Client: My target is a short chain dehydrogenase from leotiomyceta, possibly just one domain of it. Its sequence is: MSGVSNPPTVLITGAAGGLGRVLATAFLSQGANVAVCDINDDRLTETSNLWAEQYSGKFSVHKTDVSSLSDTECLIRSVTEKFGRLDILINNAAVLDKFDSAGTCSLEIWNNTLRVNLTGAFICTKVAVNTMQAQIPPGGSIINIGSNASVLGVSAGLAYTVSKHGILALTRSTAAFYLEHDITCMMLQLGALQSTNMQDTMADGVNLEGLGMIEKYMPRFKPGFSDVPLADVAKFCVMLMYRDLAKTLNGAAVPLNRNWPAGI

The starting nanobody, numbered sequentially rather than by an antibody scheme, is: QVQLVESGGGLVQAEGSLRLSCLVSGDGFDIGTLGWYRQAPGKQREFVARIDLLDVTDYADSVRGRFTISKDNSKKTLYLQMGSLQPEDTAVYYCRLLAFGDYWGQGTQVTVSS

Folding the sequences together gives this model.
Amino acid sequence: MSGVSNPPTVLITGAAGGLGRVLATAFLSQGANVAVCDINDDRLTETSNLWAEQYSGKFSVHKTDVSSLSDTECLIRSVTEKFGRLDILINNAAVLDKFDSAGTCSLEIWNNTLRVNLTGAFICTKVAVNTMQAQIPPGGSIINIGSNASVLGVSAGLAYTVSKHGILALTRSTAAFYLEHDITCMMLQLGALQSTNMQDTMADGVNLEGLGMIEKYMPRFKPGFSDVPLADVAKFCVMLMYRDLAKTLNGAAVPLNRNWPAGI
Amino acid sequence: QVQLVESGGGLVQAEGSLRLSCLVSGDGFDIGTLGWYRQAPGKQREFVARIDLLDVTDYADSVRGRFTISKDNSKKTLYLQMGSLQPEDTAVYYCRLLAFGDYWGQGTQVTVSS
Repeated sequence: MSGVSNPPTVLITGAAGGLGRVLATAFLSQGANVAVCDINDDRLTETSNLWAEQYSGKFSVHKTDVSSLSDTECLIRSVTEKFGRLDILINNAAVLDKFDSAGTCSLEIWNNTLRVNLTGAFICTKVAVNTMQAQIPPGGSIINIGSNASVLGVSAGLAYTVSKHGILALTRSTAAFYLEHDITCMMLQLGALQSTNMQDTMADGVNLEGLGMIEKYMPRFKPGFSDVPLADVAKFCVMLMYRDLAKTLNGAAVPLNRNWPAGI
Repeated sequence: QVQLVESGGGLVQAEGSLRLSCLVSGDGFDIGTLGWYRQAPGKQREFVARIDLLDVTDYADSVRGRFTISKDNSKKTLYLQMGSLQPEDTAVYYCRLLAFGDYWGQGTQVTVSS
């Protein structure tokens, strides 16, 4: 289980900043071995420096394009060589689109959003389940970072919404196919996240008309009340180090959204 | 912009108690690792205690059982309750927040007389 004599190994994608780094820090706090990957070398170096004194020997950072099968194979091989196994994959790497509708979304934004958010998660899942089946003892857990946009059409732009609905499908399929392999897969359906100095998001040039239309259909958002603290997401994720809980949540899509907008 | 301001230091007799406070302004309190460090005259700054975003605590061996770290997220304030103080605890005590960056306060003097 957690924290005593056999610490689990956790891999978190898109974790050189934002929610991913908060999650990684929380698992490190619980005694896990933590590998993080990102495409941004400078942020990986910054992250390594922040952890160096407190978590020496417990972490590794990796430059990885999650949409590259060969990059992801190298990543997970490096993780298993350093830490001996892979116990938990968190598919967190994602980009926002620009709040475009179908008529305004460029093919470039469409393709890039699906490539990172969906294909990247698929590739990581593919390599992870094959690794988890082959290791001794076999098994592991996958946590997919989903969204209100995984189930609603009104909380994000088109490309992001499609990609996050795809994450729900990926979650359910993986849970079903790997039931007998002691591999679990669940999705967090996140609402709006509280973030200030964590806005190292890759999305610039937001379509303000699109955002305005989305806000028109999602009334009653109240900053500080409707949005979710990053620490609360981290608290939930570290509970999944308990393998019995991960098994109980297998195939689930769990809202972490402070009942917004559903409580309207 | 993050600022840390310590308070509660002072002169106290051996076996006495003090409570240090650190008020954090700016972002990062709720997701960071918060800690107390101290520096005695002529010595390197050393770790005293820390508490993280999951309320997991750790203590230097020299203070374990005598000091208690805690925090109040609503007040954005970190505390160090220091009991059974000894002259060896005399130092400047610094508050630290490790979150989006690595931030330090200006320090507060604790002097324990024998």

Where does it sit?

Consultant: On a mostly helical surface. The binder's L53 and L54 lie against target A26, with L53 also reaching A231 and L54 reaching Q30, K235 and V238. Binder D52 hydrogen-bonds to target S29, and CDR1 and CDR3 add further packing. All structures and outcomes here are computed, and none has been verified experimentally.

Client: What does L53F+V56Y do?

Consultant: It is expected to reduce affinity sharply. Binder L53 fitted against two target alanines, while V56 only grazed target S29 and Q30. The mutant has no reliable pose; two aromatic rings may crowd CDR2, but neither can be blamed alone.

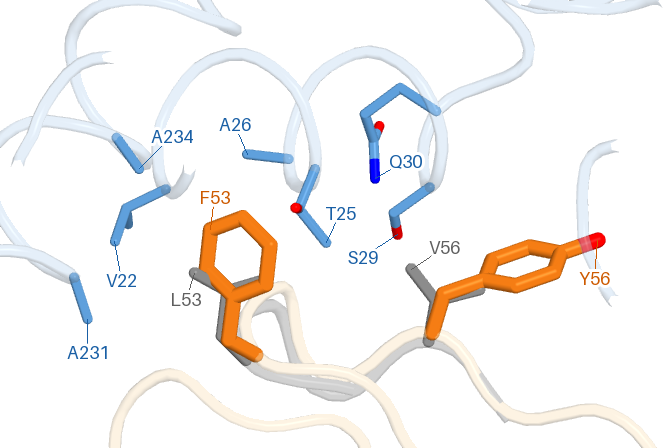
L53F+V56Y overlaid on the earlier pose near target A26, S29 and A231, with old side chains gray, new ones orange and target residues blue. Only one of the repeated predictions is pictured each time, with dashes for its possible hydrogen bonds; the text follows the consensus of the predictions, so the two can differ.

Client: And D27S, in CDR1?

Consultant: The model makes binding much less likely. The aspartate rested on target T196, and with serine no convincing pose emerges. That small contact hardly explains so large a loss.

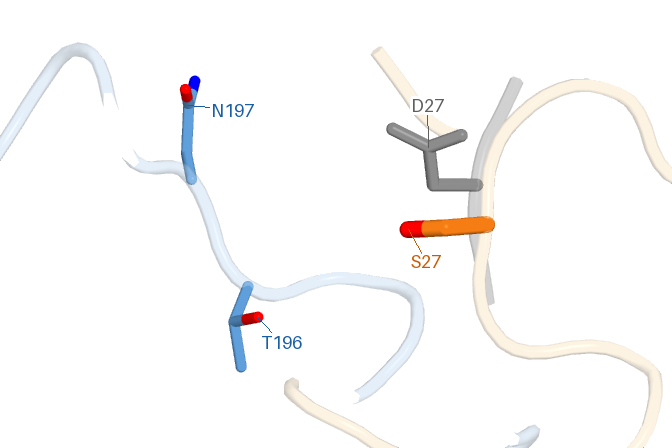
D27S beside target T196 and N197.

Client: What about T33E+L98H?

Consultant: The modelled interface deteriorates badly, leaving no trustworthy pose. Binder T33 brushed target Q54, and L98 packed against target L50. Adding a charge or making a hydrophobic contact more polar could each be costly.

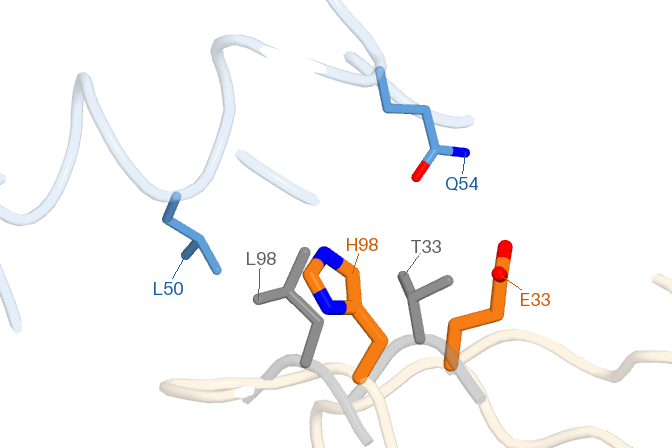
T33E+L98H near target L50 and Q54.

Client: T33H on its own?

Consultant: That is predicted to be strongly deleterious, again without a dependable pose. Threonine scarcely met target Q54, so limited room for a larger side chain seems likelier than a lost contact.

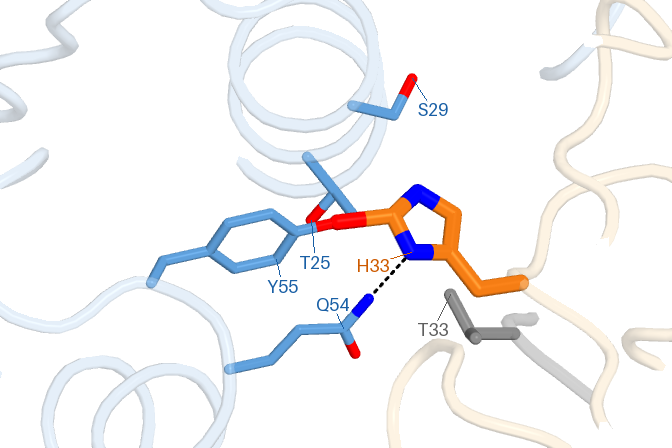
T33H near target T25, S29, Q54 and Y55.

Client: How does L54S+F100L fare?

Consultant: Affinity is expected to fall steeply, and the model cannot place the mutant with confidence. Serine would give up much of binder L54's broad packing, but F100, which lay on target N197, changes too, so the cause is unresolved.

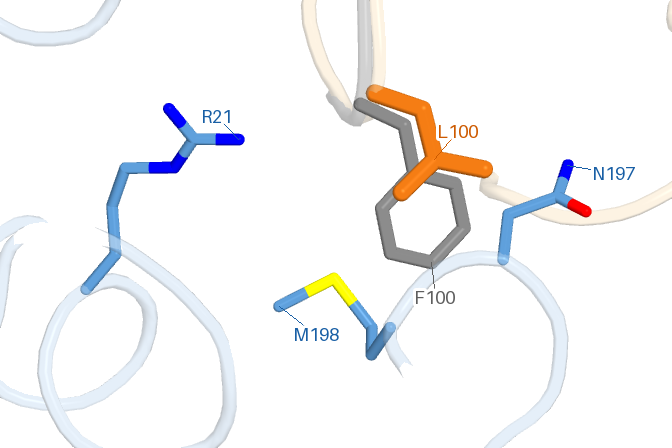
F100L overlaid on the earlier pose near target R21, N197 and M198.

Client: And I31Y+F100M?

Consultant: The modelled interface improves greatly, and this becomes the working design. Binder I31 touched target V22; tyrosine keeps that contact and extends to L230, plausibly because its ring spans both hydrophobic side chains. Binder residue 100 leaves target N197, packs on G18 and forms a backbone hydrogen bond to R21. The binder's framework Y37 also gains packing and a hydrogen bond with target E53. This mutant alone cannot divide the credit between the replacements.

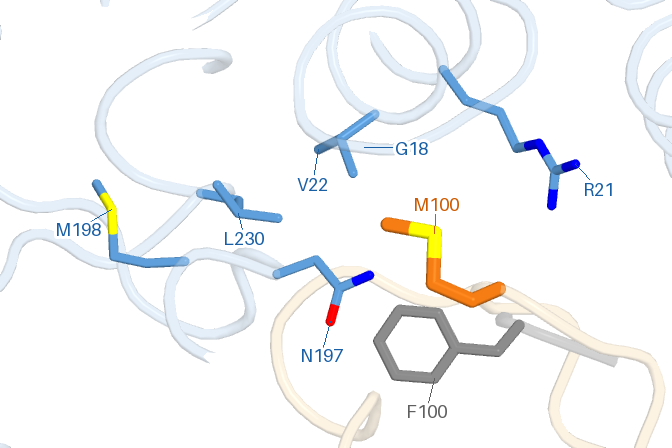
F100M among target G18, R21, V22 and N197.

Client: From there, what does M100H do?

Consultant: It is less likely to bind, by the model. The backbone bond to target R21 survives, but packing on G18 goes, as do binder Y37's contacts with target E53. The rigid ring may shift how the nanobody sits.

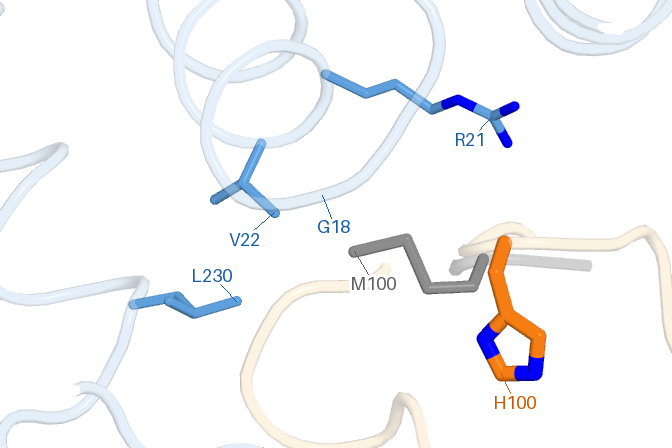
M100H near target G18, R21 and V22.

Client: What if Y31I restores the isoleucine?

Consultant: A large drop in affinity is predicted. Isoleucine touches target V22 and A231 but misses L230. Since binder M100 is still present, this isolates the tyrosine as an important part of the earlier gain.

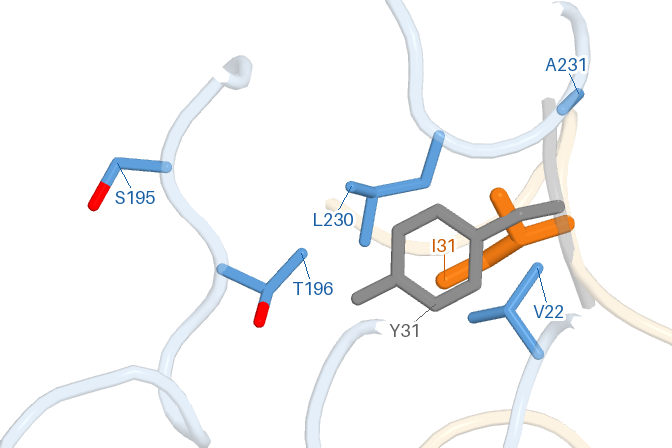
Y31I near target V22, L230 and A231.

Client: What about L98I?

Consultant: It is predicted to be beneficial, and joins the working design. In the current pose the binder's leucine only skimmed target L50, whereas isoleucine packs against it. Branching nearer the backbone probably puts the same hydrophobic bulk in a better place.

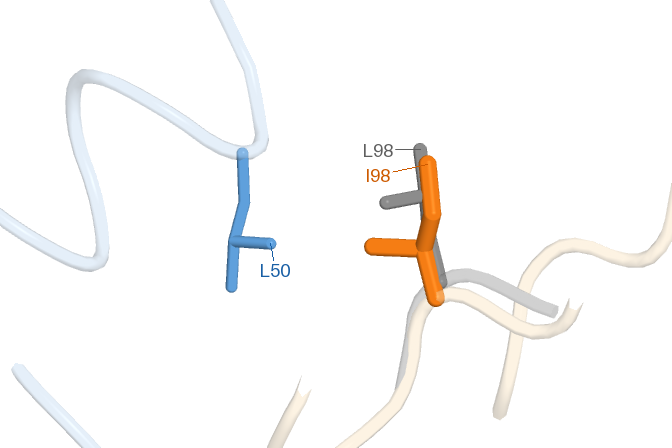
L98I beside target L50.

Client: And L53Y?

Consultant: The modelled interface deteriorates markedly. Tyrosine keeps leucine's packing on target A26 and A231, adds V22, and hydrogen-bonds to the backbone of V22 and A26. The added contacts don't account for the result; perhaps a ring fits this spot only with strain.

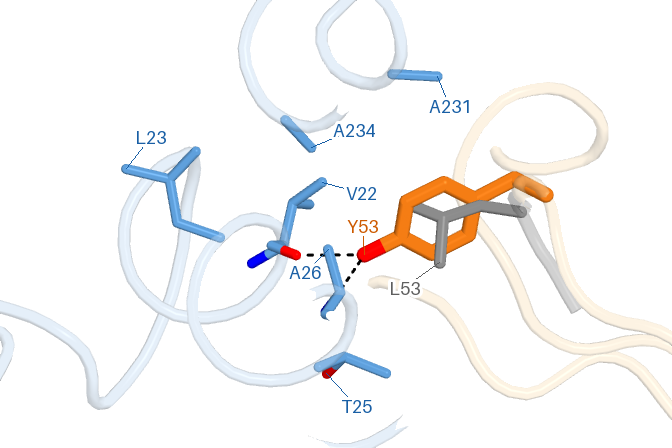
L53Y among target V22, A26 and A231.

Client: How about M100S?

Consultant: It is predicted to be neutral, so methionine stays. Serine loses the packing on target G18 but keeps the backbone bond to R21. That suggests the packing is dispensable, and that histidine's cost came from something else, such as disturbing binder Y37.

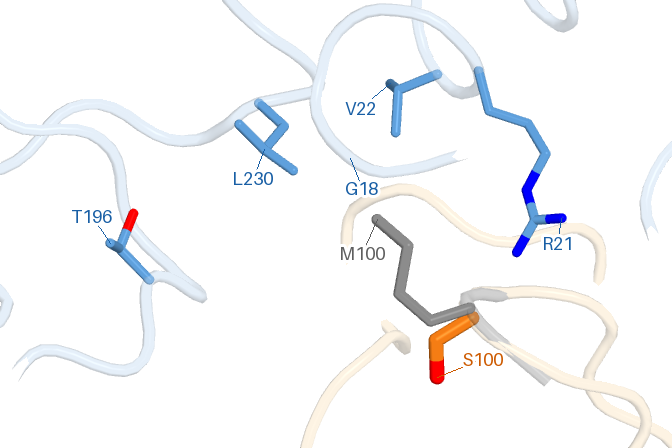
M100S near target G18, R21 and V22.

Client: What happens with V56I+D102W?

Consultant: Binding becomes far less likely in the model, which finds no credible pose. Binder V56 was barely in contact with target S29 and Q30, and D102 lay against target L50. Tryptophan might seem a natural partner for leucine, but either replacement could add more bulk than fits.

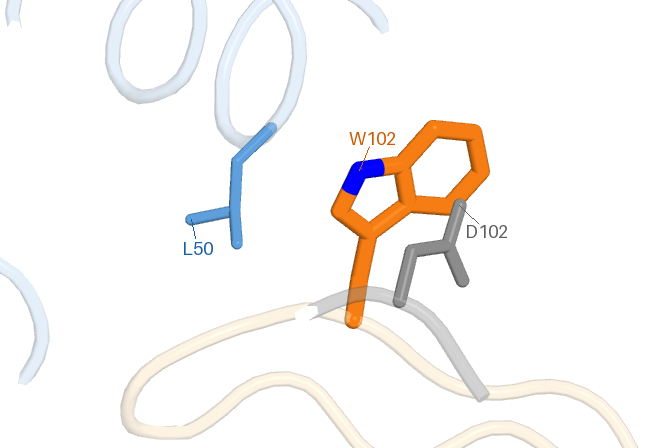
D102W beside target L50.

Client: And Y31V?

Consultant: Expect much lower affinity. Valine holds target V22 but loses L230. Elsewhere, binder L53 comes off target A231, M100 off G18 and D102 off L50, suggesting that the tyrosine helps seat all three loops.

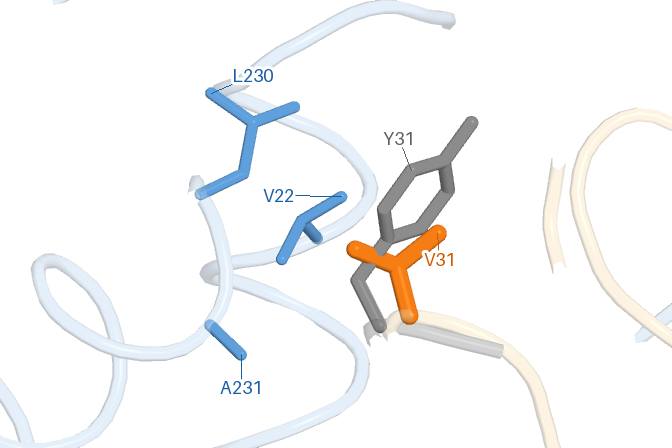
Y31V near target V22, L230 and A231.

Client: What does Y31I do now that I98 is present?

Consultant: It is again predicted to be deleterious, though less severely. Isoleucine reaches both target V22 and L230 this time, yet the same neighbouring contacts vanish as with valine. Touching those residues is apparently not enough; the ring's size and shape seem to matter.

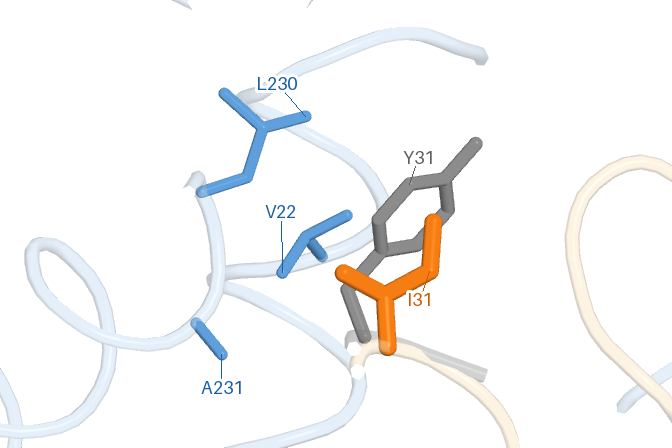
Y31I beside target V22, L230 and A231.

Client: What about D52S+L53M?

Consultant: The pair is expected to reduce affinity. Serine loses aspartate's hydrogen bond to target S29 and only grazes it. Methionine keeps target A26 and A231 and adds V22, while binder Y31 gains target S195. The lost bond is a plausible cause, but methionine may contribute.

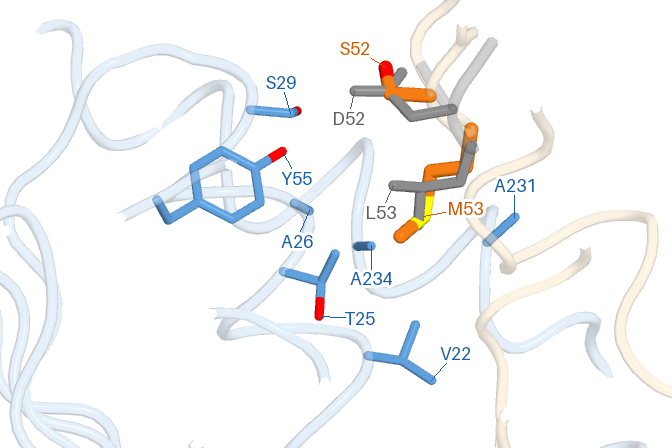
D52S+L53M near target V22, A26, S29 and A231.

Client: And D27T?

Consultant: Predicted affinity is essentially unchanged, so aspartate stays. Neither residue makes a lasting target contact here. D27S was made in the starting design, where this position touched target T196, so its importance may depend on the pose.

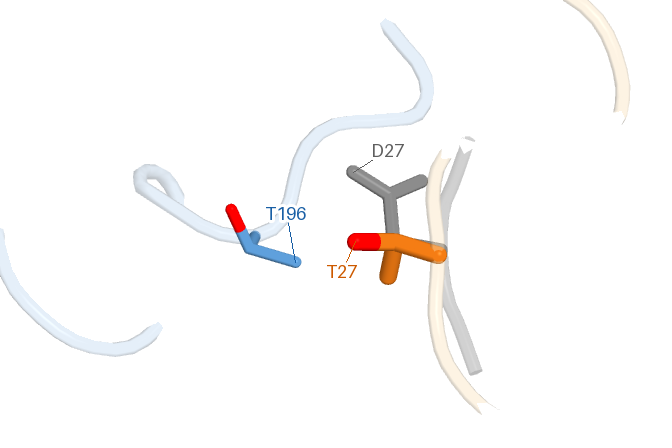
D27T near target T196.

Client: Which design is best overall?

Consultant: I31Y+L98I+F100M, predicted to bind far better than the start, with moderate confidence in its interface. Its sequence is: QVQLVESGGGLVQAEGSLRLSCLVSGDGFDYGTLGWYRQAPGKQREFVARIDLLDVTDYADSVRGRFTISKDNSKKTLYLQMGSLQPEDTAVYYCRLIAMGDYWGQGTQVTVSS

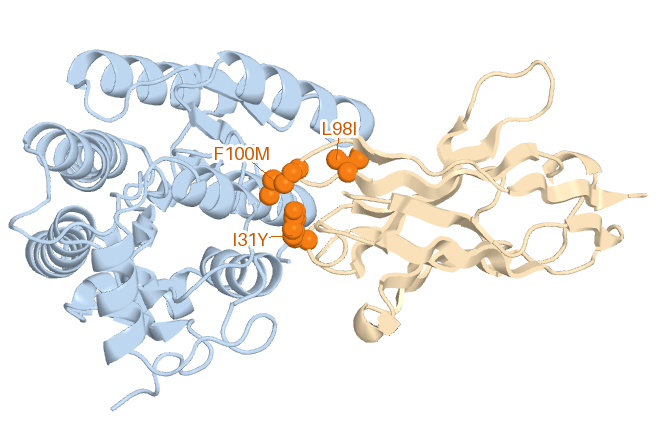
The final complex, with the target pale blue, the binder pale orange and side chains that differ from the start as orange spheres.

Client: So what does this target want from a binder?

Consultant: The predictions favor tyrosine at binder position 31, across target V22 and L230, and isoleucine at 98, against target L50. In CDR2 they favor keeping L53 on the target's alanines, L54 beside it and D52 bonded to target S29, although 52 and 54 were only changed in pairs. Binder positions 99 and 100 hold target R21 through their backbone, and methionine or serine serves at 100. Target E53 takes a hydrogen bond from binder Y37 and salt bridges from R50 and R96, none of which was varied.

They disfavor smaller aliphatic residues at binder position 31, tyrosine at 53, and histidine at 33 or 100. Added bulk at 56 or 102 is suspect, though only seen in pairs. Extra contacts alone are a poor guide: the favored side chains appear to fit their own patch while leaving the rest of the interface seated.